How do you cover a protein surface where oily side chains lie right beside charged ones? Burying the first kind is usually rewarded, while burying the second without a partner is costly. That is our problem on small ribosomal subunit protein bS6 from a Candidatus Saccharibacteria bacterium, and our binder is a nanobody. Every structure and outcome here is computed, and none comes from an experiment.

The target: MRNYEIAVVLHPDLEIDLAATLEKIENIITKNGGKINKKDNWGKRKLAYKINKQDWGIYVFYEVSIDGVKVNKINQTLRITEEVMRYLIVSLENIRYINKPQKKSTTKPKASKEVKETKEGDKE

The starting binder: QVQLQESGGGLVQPGGSLRLSCAASGDISNIYLVGWYRQAPGHQRELVAVKTVGSSAFYTESVKGRFTISRDNARKMVYLQMNSLKPEDTAVYYCNAIDIVRAFSGSSDYDYWGQGTQVTVSS

Structure prediction before any mutation:
Amino acid sequence: MRNYEIAVVLHPDLEIDLAATLEKIENIITKNGGKINKKDNWGKRKLAYKINKQDWGIYVFYEVSIDGVKVNKINQTLRITEEVMRYLIVSLENIRYINKPQKKSTTKPKASKEVKETKEGDKE
Amino acid sequence: QVQLQESGGGLVQPGGSLRLSCAASGDISNIYLVGWYRQAPGHQRELVAVKTVGSSAFYTESVKGRFTISRDNARKMVYLQMNSLKPEDTAVYYCNAIDIVRAFSGSSDYDYWGQGTQVTVSS
């Protein structure tokens, strides 16, 4: 079992019945043996650019414990979950993005680039 | 835009303690992860501690039980309490913050870094 944070950005229209959507996401985690240790609902927030023609998204964060061999199944399922516009799965043990390229360490800090959107991969 | 400034570094004897502070300015409402990294001469920068928006904190193995990261969003502060310091803890320590909205948007400028503060543990 390893510790992850799963961050999701949901379509803003889901605000009306958010509980049903969150239950769906939580079941994806628990069906794969994940334990949800904490949930943090940031609510509706303005996006940096339009996603699916939306200016807003609903942000929810889960701190979870998942067997490392099972995390890829959760990644694959979230990738095809229509309610989720974007997601990140972050290994908290070494701050590694499961669904994005890893950033390389350097000899000095940098304000550098090379983060790909998680939803970008949903369209395999 | 978020700007980060570290303070609290200095010279300390082995076994001593220091508390590093990181002051954030600007809009921190989208800051999701905060952390401390360090870099010793001739080494690559390494993760020391990270804290989520929740209560969870994670530490590299060599500092577990000695260092504590904490976060005060009301004051826009991140702290690293360093106890039982050893010569191998000597490094420049950097504060880091991750903006989740920029990260989701695909921006490569989703992370913010301070300028660093020197910690020296003299044997």
């Amino acid at each position: 079992m390893r510790n992850y944070e799963i961050a999701v950005v949901l379509h803003p229209d889901l605000e009306i019945d958010l509980a049903a959507t969150l239950e769906k996401i939580e079941n994806i985690i628990t069906k794969n043996g994940g334990k949800i240790n904490k949930k943090d609902n940031w609510g509706k927030r303005k996006l940096a650019y339009k996603i699916n023609k939306q200016d807003w998204g609903i942000y929810v964060f889960y701190e979870v414990s998942i067997d490392g061999v099972k995390v890829n199944k959760i990644n694959q399922t979230l990738r095809i979950t229509e309610e989720v516009m974007r997601y990140l799965i972050v290994s908290l043990e070494n701050i590694r993005y499961i669904n994005k390229p890893q950033k390389k360490s350097t000899t000095k800090p940098k304000a550098s680039k090379e983060v790909k959107e998680t939803k970008e991969g949903d369209k395999e | 835009q978020v700007q980060l400034q570290e303070s609290g570094g200095g010279l300390v004897q082995p076994g001593g303690s220091l508390r590093l502070s990181c002051a954030a300015s600007g809009d921190i409402s989208n800051i999701y992860l905060v952390g401390w990294y360090r870099q010793a001469p001739g080494h690559q920068r390494e993760l020391v501690a990270v804290k989520t928006v929740g209560s969870s904190a994670f530490y590299t193995e060599s500092v577990k039980g000695r260092f504590t990261i904490s976060r005060d969003n009301a004051r826009k502060m991140v702290y690293l309490q360093m106890n039982s310091l050893k010569p191998e803890d000597t490094a420049v320590y950097y504060c880091n913050a991750i903006d989740i909205v920029r990260a989701f948007s695909g921006s490569s400028d989703y992370d913010y870094w301070g300028q660093g503060t020197q910690v020296t543990v003299s044997s």

Numbering runs sequentially along each chain, without an antibody scheme. Mutations are always in the binder, and each design is compared with the parent sequence, the best so far.

## Design 1

We begin with Ser55→Tyr and Gly106→Thr. Ser55 grazes the target's Lys38 and Glu63, while Gly106 has no lasting contact. Carrying both mutations, the binder is predicted to be weaker than the parent sequence. Its pose is too uncertain for contacts to explain why.

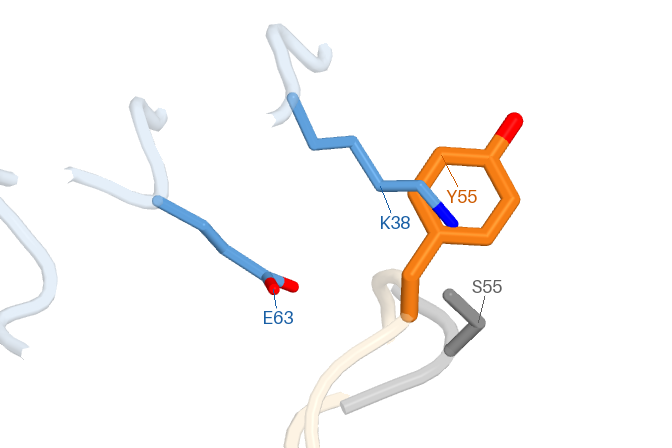
Ser55→Tyr, overlaid on the earlier pose near target Lys38 and Glu63, with the old side chain gray, the new orange and the target blue. Each close-up shows one of several predicted models, with close polar atoms joined by dashes; the discussion ignores those that don't recur across predictions.

## Design 2

Next come Phe58→Tyr and Ala103→Leu. Phe58 rests against target Asn3, Leu92 and Glu93, and Ala103 brushes target Leu88. If you make these mutations, predicted binding stays put, so we keep the parent sequence. Tyr58 retains two of those partners and Leu103 remains peripheral, suggesting little new burial.

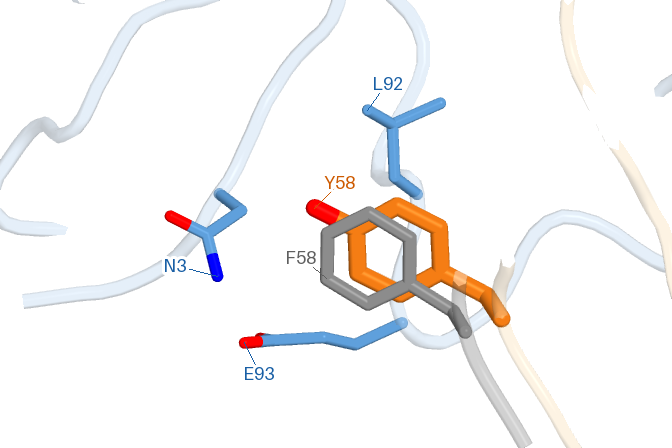
Phe58→Tyr with target Asn3, Leu92 and Glu93.

## Design 3

Now take Ala57→Thr and Phe104→Leu. Ala57 makes no stable contact, whereas Phe104, in CDR3, spreads over target residues 7 to 9, Tyr59 and 86 to 88. In the computation, the pair helps binding greatly and gives us a new parent sequence.

Thr57 skims target Leu92, and Leu104 keeps only target Val9 and Tyr59. The binder shifts, gaining hydrogen bonds from Ser56 to target Glu5 and from the Val101 backbone to target Tyr59. Perhaps the smaller leucine lets other positions settle, though either mutation could be responsible.

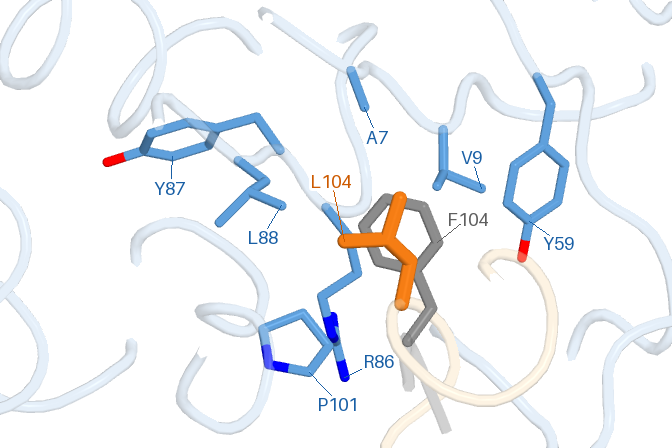
Phe104→Leu with target residues including Val9, Tyr59 and Tyr87.

## Design 4

Here we have Gly54→Ala and Thr57→Ala. Gly54 lightly contacts target Lys38 and Glu63, and Thr57 is near target Leu92. The modelled grip loosens. Ala54 meets target Lys38 and makes a backbone hydrogen bond to it, but Ala57 loses contact, and binder Ser55 loses its bonds to target Glu63. The losses may outweigh the gain.

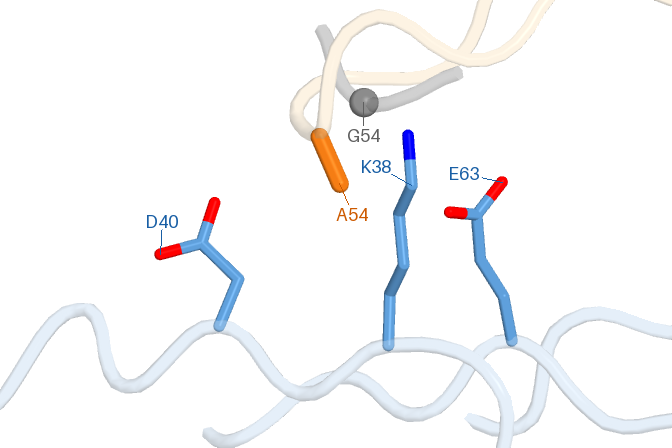
Gly54→Ala with target Lys38, Asp40 and Glu63.

## Design 5

Consider Phe58→Tyr, Leu104→Phe and Ser108→Asp. Phe58 lies on target Leu92 and Glu93, Leu104 lies on target Val9 and Tyr59, and Ser108 is free. Affinity is predicted to be far lower than the parent sequence's.

Tyr58 trades target Glu93 for Asn3, and Asp108 grazes target Lys103. Phe104 regains its broad footprint, but binder Ser55 and Ser56 lose hydrogen bonds. Possibly the ring holds the binder in a poorer position.

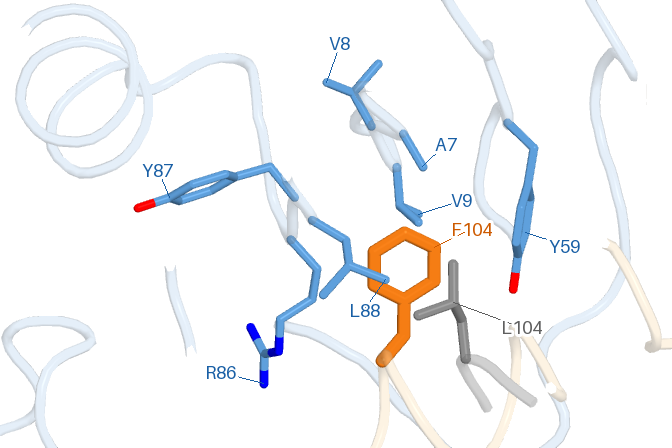
Leu104→Phe with target residues including Val9, Tyr59 and Leu88.

## Design 6

We turn to Asn30→Met and Leu104→Trp. Asn30, in CDR1, hydrogen-bonds to target Arg45, and Leu104 covers target Val9 and Tyr59. The predicted verdict is a looser binder. Met30 gives up that bond and merely brushes target Trp42. Trp104 leaves target Tyr59, contacting Val9, Ile51, Arg86 and Tyr87. Either the missing bond or the bulky ring could hurt.

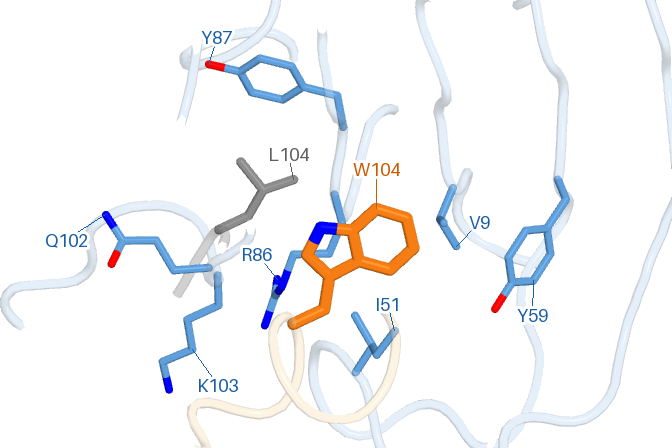
Leu104→Trp, with the old binder overlaid on the new pose, near target Val9, Ile51, Tyr59, Arg86 and Tyr87.

## Design 7

The mutations are Val101→Ile and Ser108→Asp. Val101 sits against target Arg45 and Tyr59, bonding to the latter through its backbone, and Ser108 has no regular partner. With both, the binder is expected to be much weaker. Ile101 retains only its packing against target Tyr59, while Asp108 finds no partner. Space at 101 may be tight, although we cannot clear the aspartate.

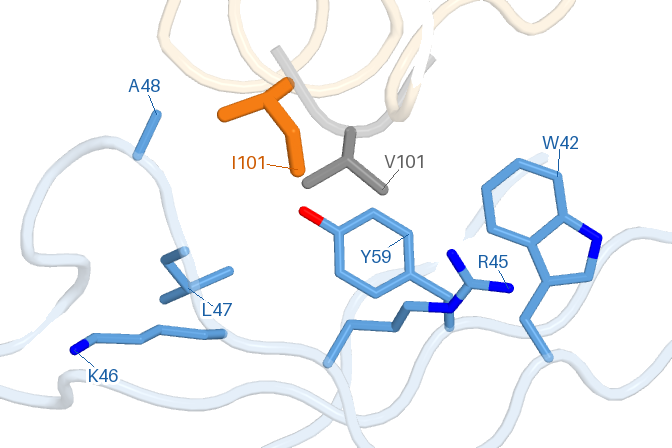
Val101→Ile with target residues including Arg45 and Tyr59.

## Design 8

Now try Tyr32→Ala, Leu33→Val and Val101→Ala. On the target, Tyr32 bonds to Glu5 and covers Trp42 and Phe61, Leu33 touches Ile95, and Val101 meets Arg45 and Tyr59. Make all three mutations and predicted binding falls sharply. Ala32 loses contact, while Val33 and Ala101 only graze target Glu5 and Tyr59, respectively. These shorter side chains probably leave hydrophobic surface uncovered.

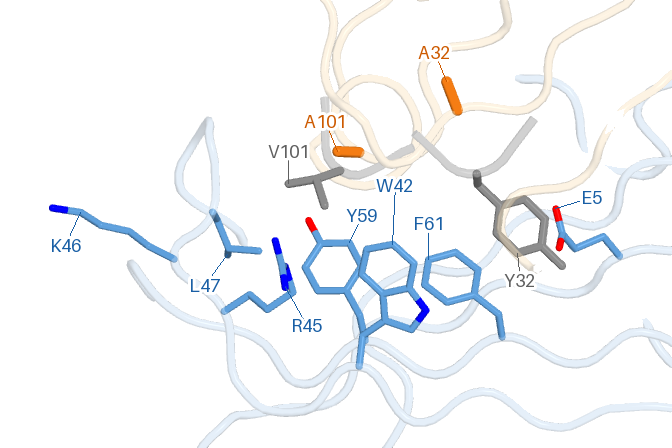
Val101→Ala and Tyr32→Ala with target residues including Glu5, Trp42, Tyr59 and Phe61.

## Design 9

Next are Gly54→Leu and Ala103→Leu. Gly54, in CDR2, hovers by target Lys38 and Glu63, and Ala103 by target Pro101. When evaluated, the pair improves computed binding and becomes the parent sequence.

Leu54 nestles against target Glu5, Lys38, Asp40, Phe61, Tyr62 and Glu63, with a backbone bond to Lys38. Leu103 only skims target Ile98, so Leu54 is the likelier contributor. Even charged side chains offer carbon stems to pack against, and leucine reaches surface that alanine did not.

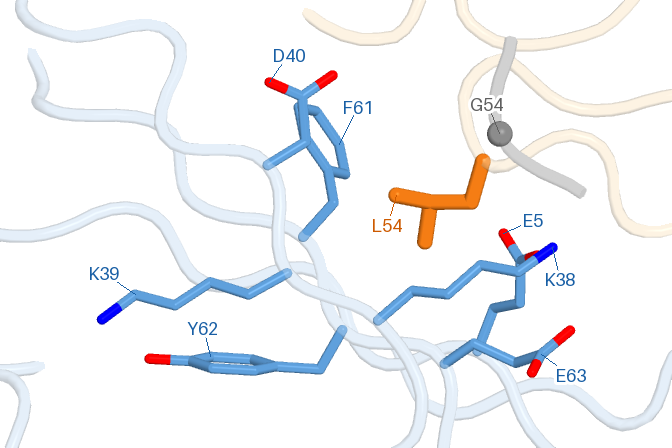
Gly54→Leu with target residues including Glu5, Lys38, Phe61 and Glu63.

## Design 10

Here are Thr52→Ser, Ile98→Val and Ser108→Glu. Thr52 both touches and hydrogen-bonds to target Glu5, binder Ile98 meets target Ile98 and Asn99, and Ser108 brushes target Lys104. The predicted grip is unchanged, and the parent sequence stays. Ser52 preserves the bond, while Val98 and Glu108 have no lasting contacts. New packing by binder Val53 and Ile100 may offset the losses.

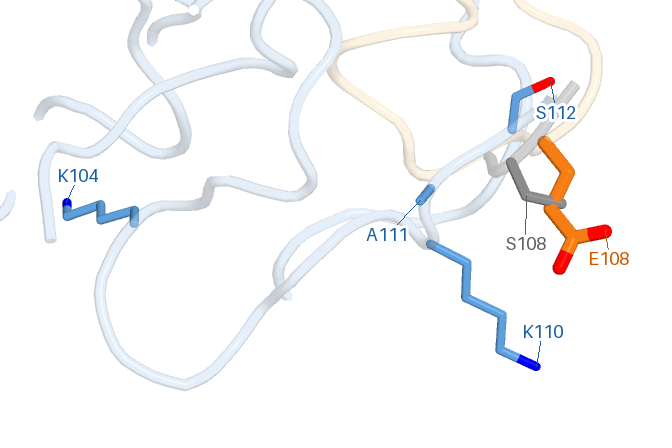
Ser108→Glu with target Lys104, Lys110, Ala111 and Ser112.

## Design 11

Take Tyr32→Ile, Leu33→Arg and Ile98→Thr. Tyr32 engages target Glu5 and Phe61, Leu33 rests on target Ile95, and binder Ile98 on target Ile98 and Asn99. Modelled affinity appears the same, so nothing is carried forward.

Ile32 covers target Trp42 and Phe61. Arg33 forms a salt bridge with target Glu5 and a hydrogen bond to target Tyr97, which Thr98 grazes. Arginine plausibly takes over the polar job of the lost tyrosine.

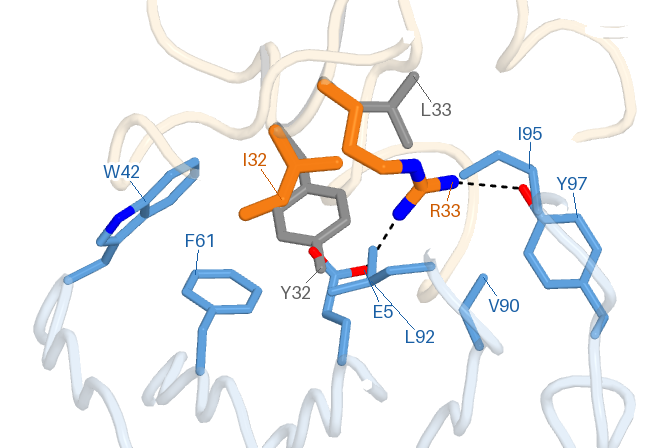
Tyr32→Ile and Leu33→Arg with target residues including Glu5, Trp42, Phe61 and Tyr97.

## Design 12

Now we make Tyr32→Val, Leu33→Phe and Ile100→Thr. Tyr32 again starts on target Glu5 and Phe61, Leu33 on target Ile95, and Ile100 on target Trp42 and Phe61. The prediction is a far looser binder.

Val32 contacts both target rings, but Thr100 keeps only Phe61. Phe33 presses on target Glu5, Val90 and Leu92. Crowding that carboxylate with a nonpolar ring may be costly, as may making position 100 polar.

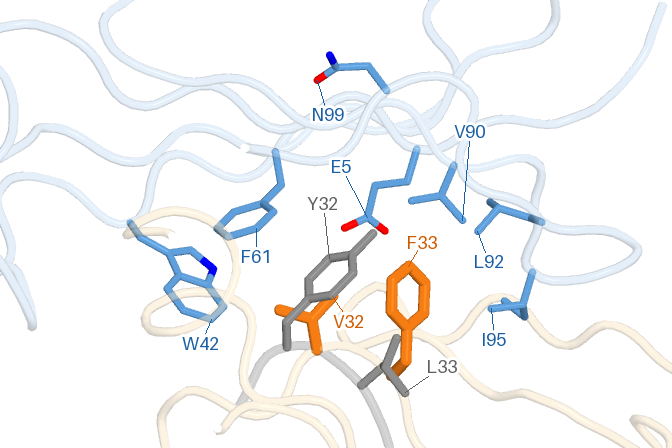
Tyr32→Val and Leu33→Phe with target residues including Glu5, Trp42, Phe61 and Val90.

## Design 13

Consider Phe58→Gln and Ser107→Tyr. Phe58 lies against target Leu92 and Glu93, and Ser107 against target Tyr49. Carrying these, the binder is predicted to be much weaker. Gln58 bonds to the target's Glu93 backbone and touches Ile95, but leaves Leu92. Tyr107 stays on target Tyr49, while binder Ser105 loses its bond to target Ala48. Lost aromatic packing or a disturbed CDR3 could explain the drop.

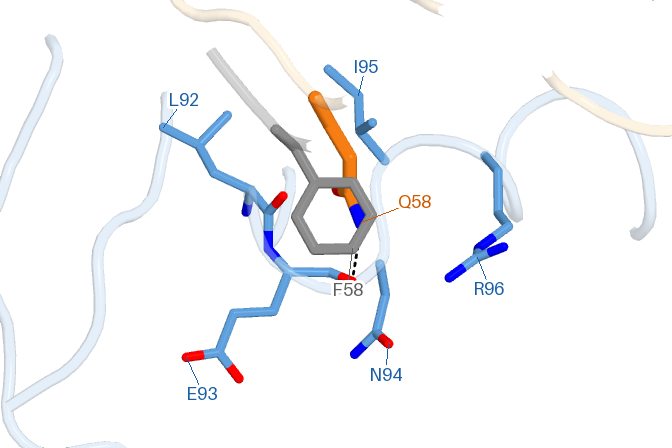
Phe58→Gln with target residues including Leu92, Glu93 and Ile95.

## Design 14

Next come Val53→Ser and Ser108→Glu. Val53 leans on target Trp42, and Ser108 grazes target Lys104. If you make both, computed binding holds steady, and we keep the parent sequence. Ser53 and Glu108 touch those same partners only faintly. Binder Tyr32 now reaches target Trp42, perhaps compensating for the valine.

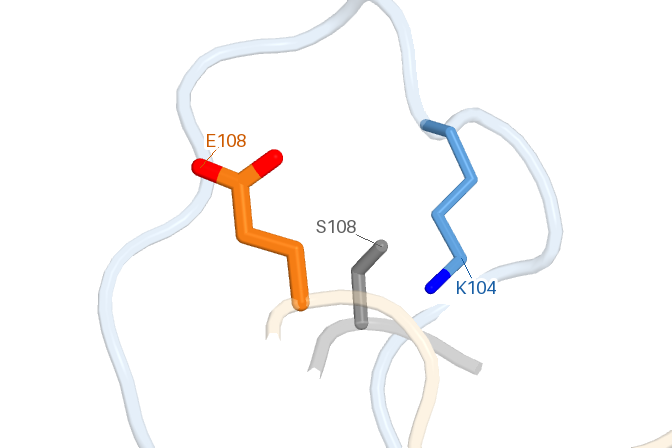
Ser108→Glu with target Lys104.

## Design 15

We combine Thr52→Ser, Val53→Ser and Ser108→Glu. On the target, Thr52 bonds to and packs against Glu5, Val53 touches Trp42, and Ser108 skims Lys104. The combination helps predicted binding and is carried forward.

Ser52 keeps the bond, Ser53 brushes target Asp40 and Trp42, and Glu108 is free. Binder Ile100 gains target Tyr59, and Leu104 gains target Leu88. Only Thr52→Ser separates this from design 14, yet it brought no net gain within design 10. Losing that methyl group may ease the fit only alongside Ser53.

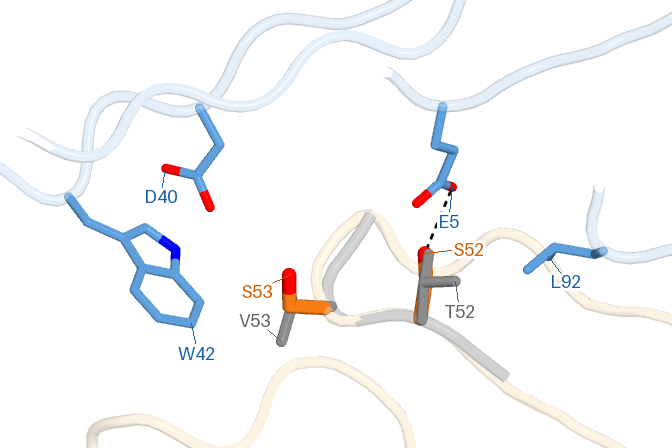
Thr52→Ser and Val53→Ser with target Glu5, Asp40, Trp42 and Leu92.

## What the target wants

Design 15 is the best overall, with a confidently modelled interface and predicted binding far stronger than at the start. It carries Thr52→Ser, Val53→Ser, Gly54→Leu, Ala57→Thr, Ala103→Leu, Phe104→Leu and Ser108→Glu.

Its sequence: QVQLQESGGGLVQPGGSLRLSCAASGDISNIYLVGWYRQAPGHQRELVAVKSSLSSTFYTESVKGRFTISRDNARKMVYLQMNSLKPEDTAVYYCNAIDIVRLLSGSEDYDYWGQGTQVTVSS

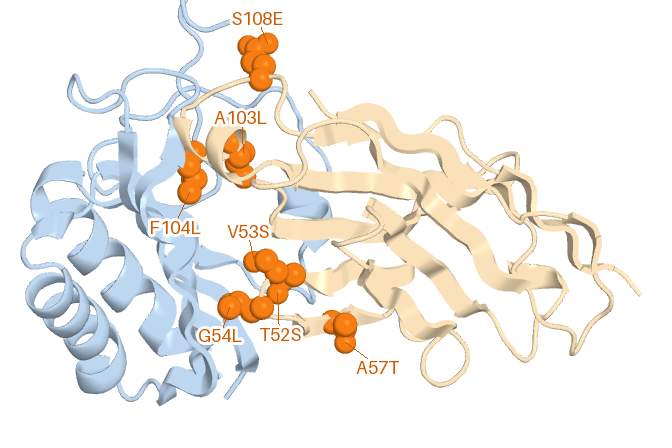
The final complex, with the target pale blue, the binder pale orange and side chains that differ from the start as orange spheres.

The predictions favor hydrophobic cover for the target's Trp42, Tyr59 and Phe61, supplied by binder Tyr32, Leu54, Ile100 and Val101. They favor leucine at binder 104 against target Val9, and an aromatic ring at binder 58 against target Leu92. They also favor polar partners for the charges: binder Tyr32, Ser52 and Ser56 for target Glu5, Ser56 for target Glu63, and Asn30 for target Arg45.

Since mutations came in groups, the warnings are tentative. The predictions argue against large rings at binder 104, resizing Val101, stripping Tyr32 to alanine, polar replacements at 58 or 100, and aspartate at 108. Above all, they favor side chains that fit without displacing their neighbors' hydrogen bonds.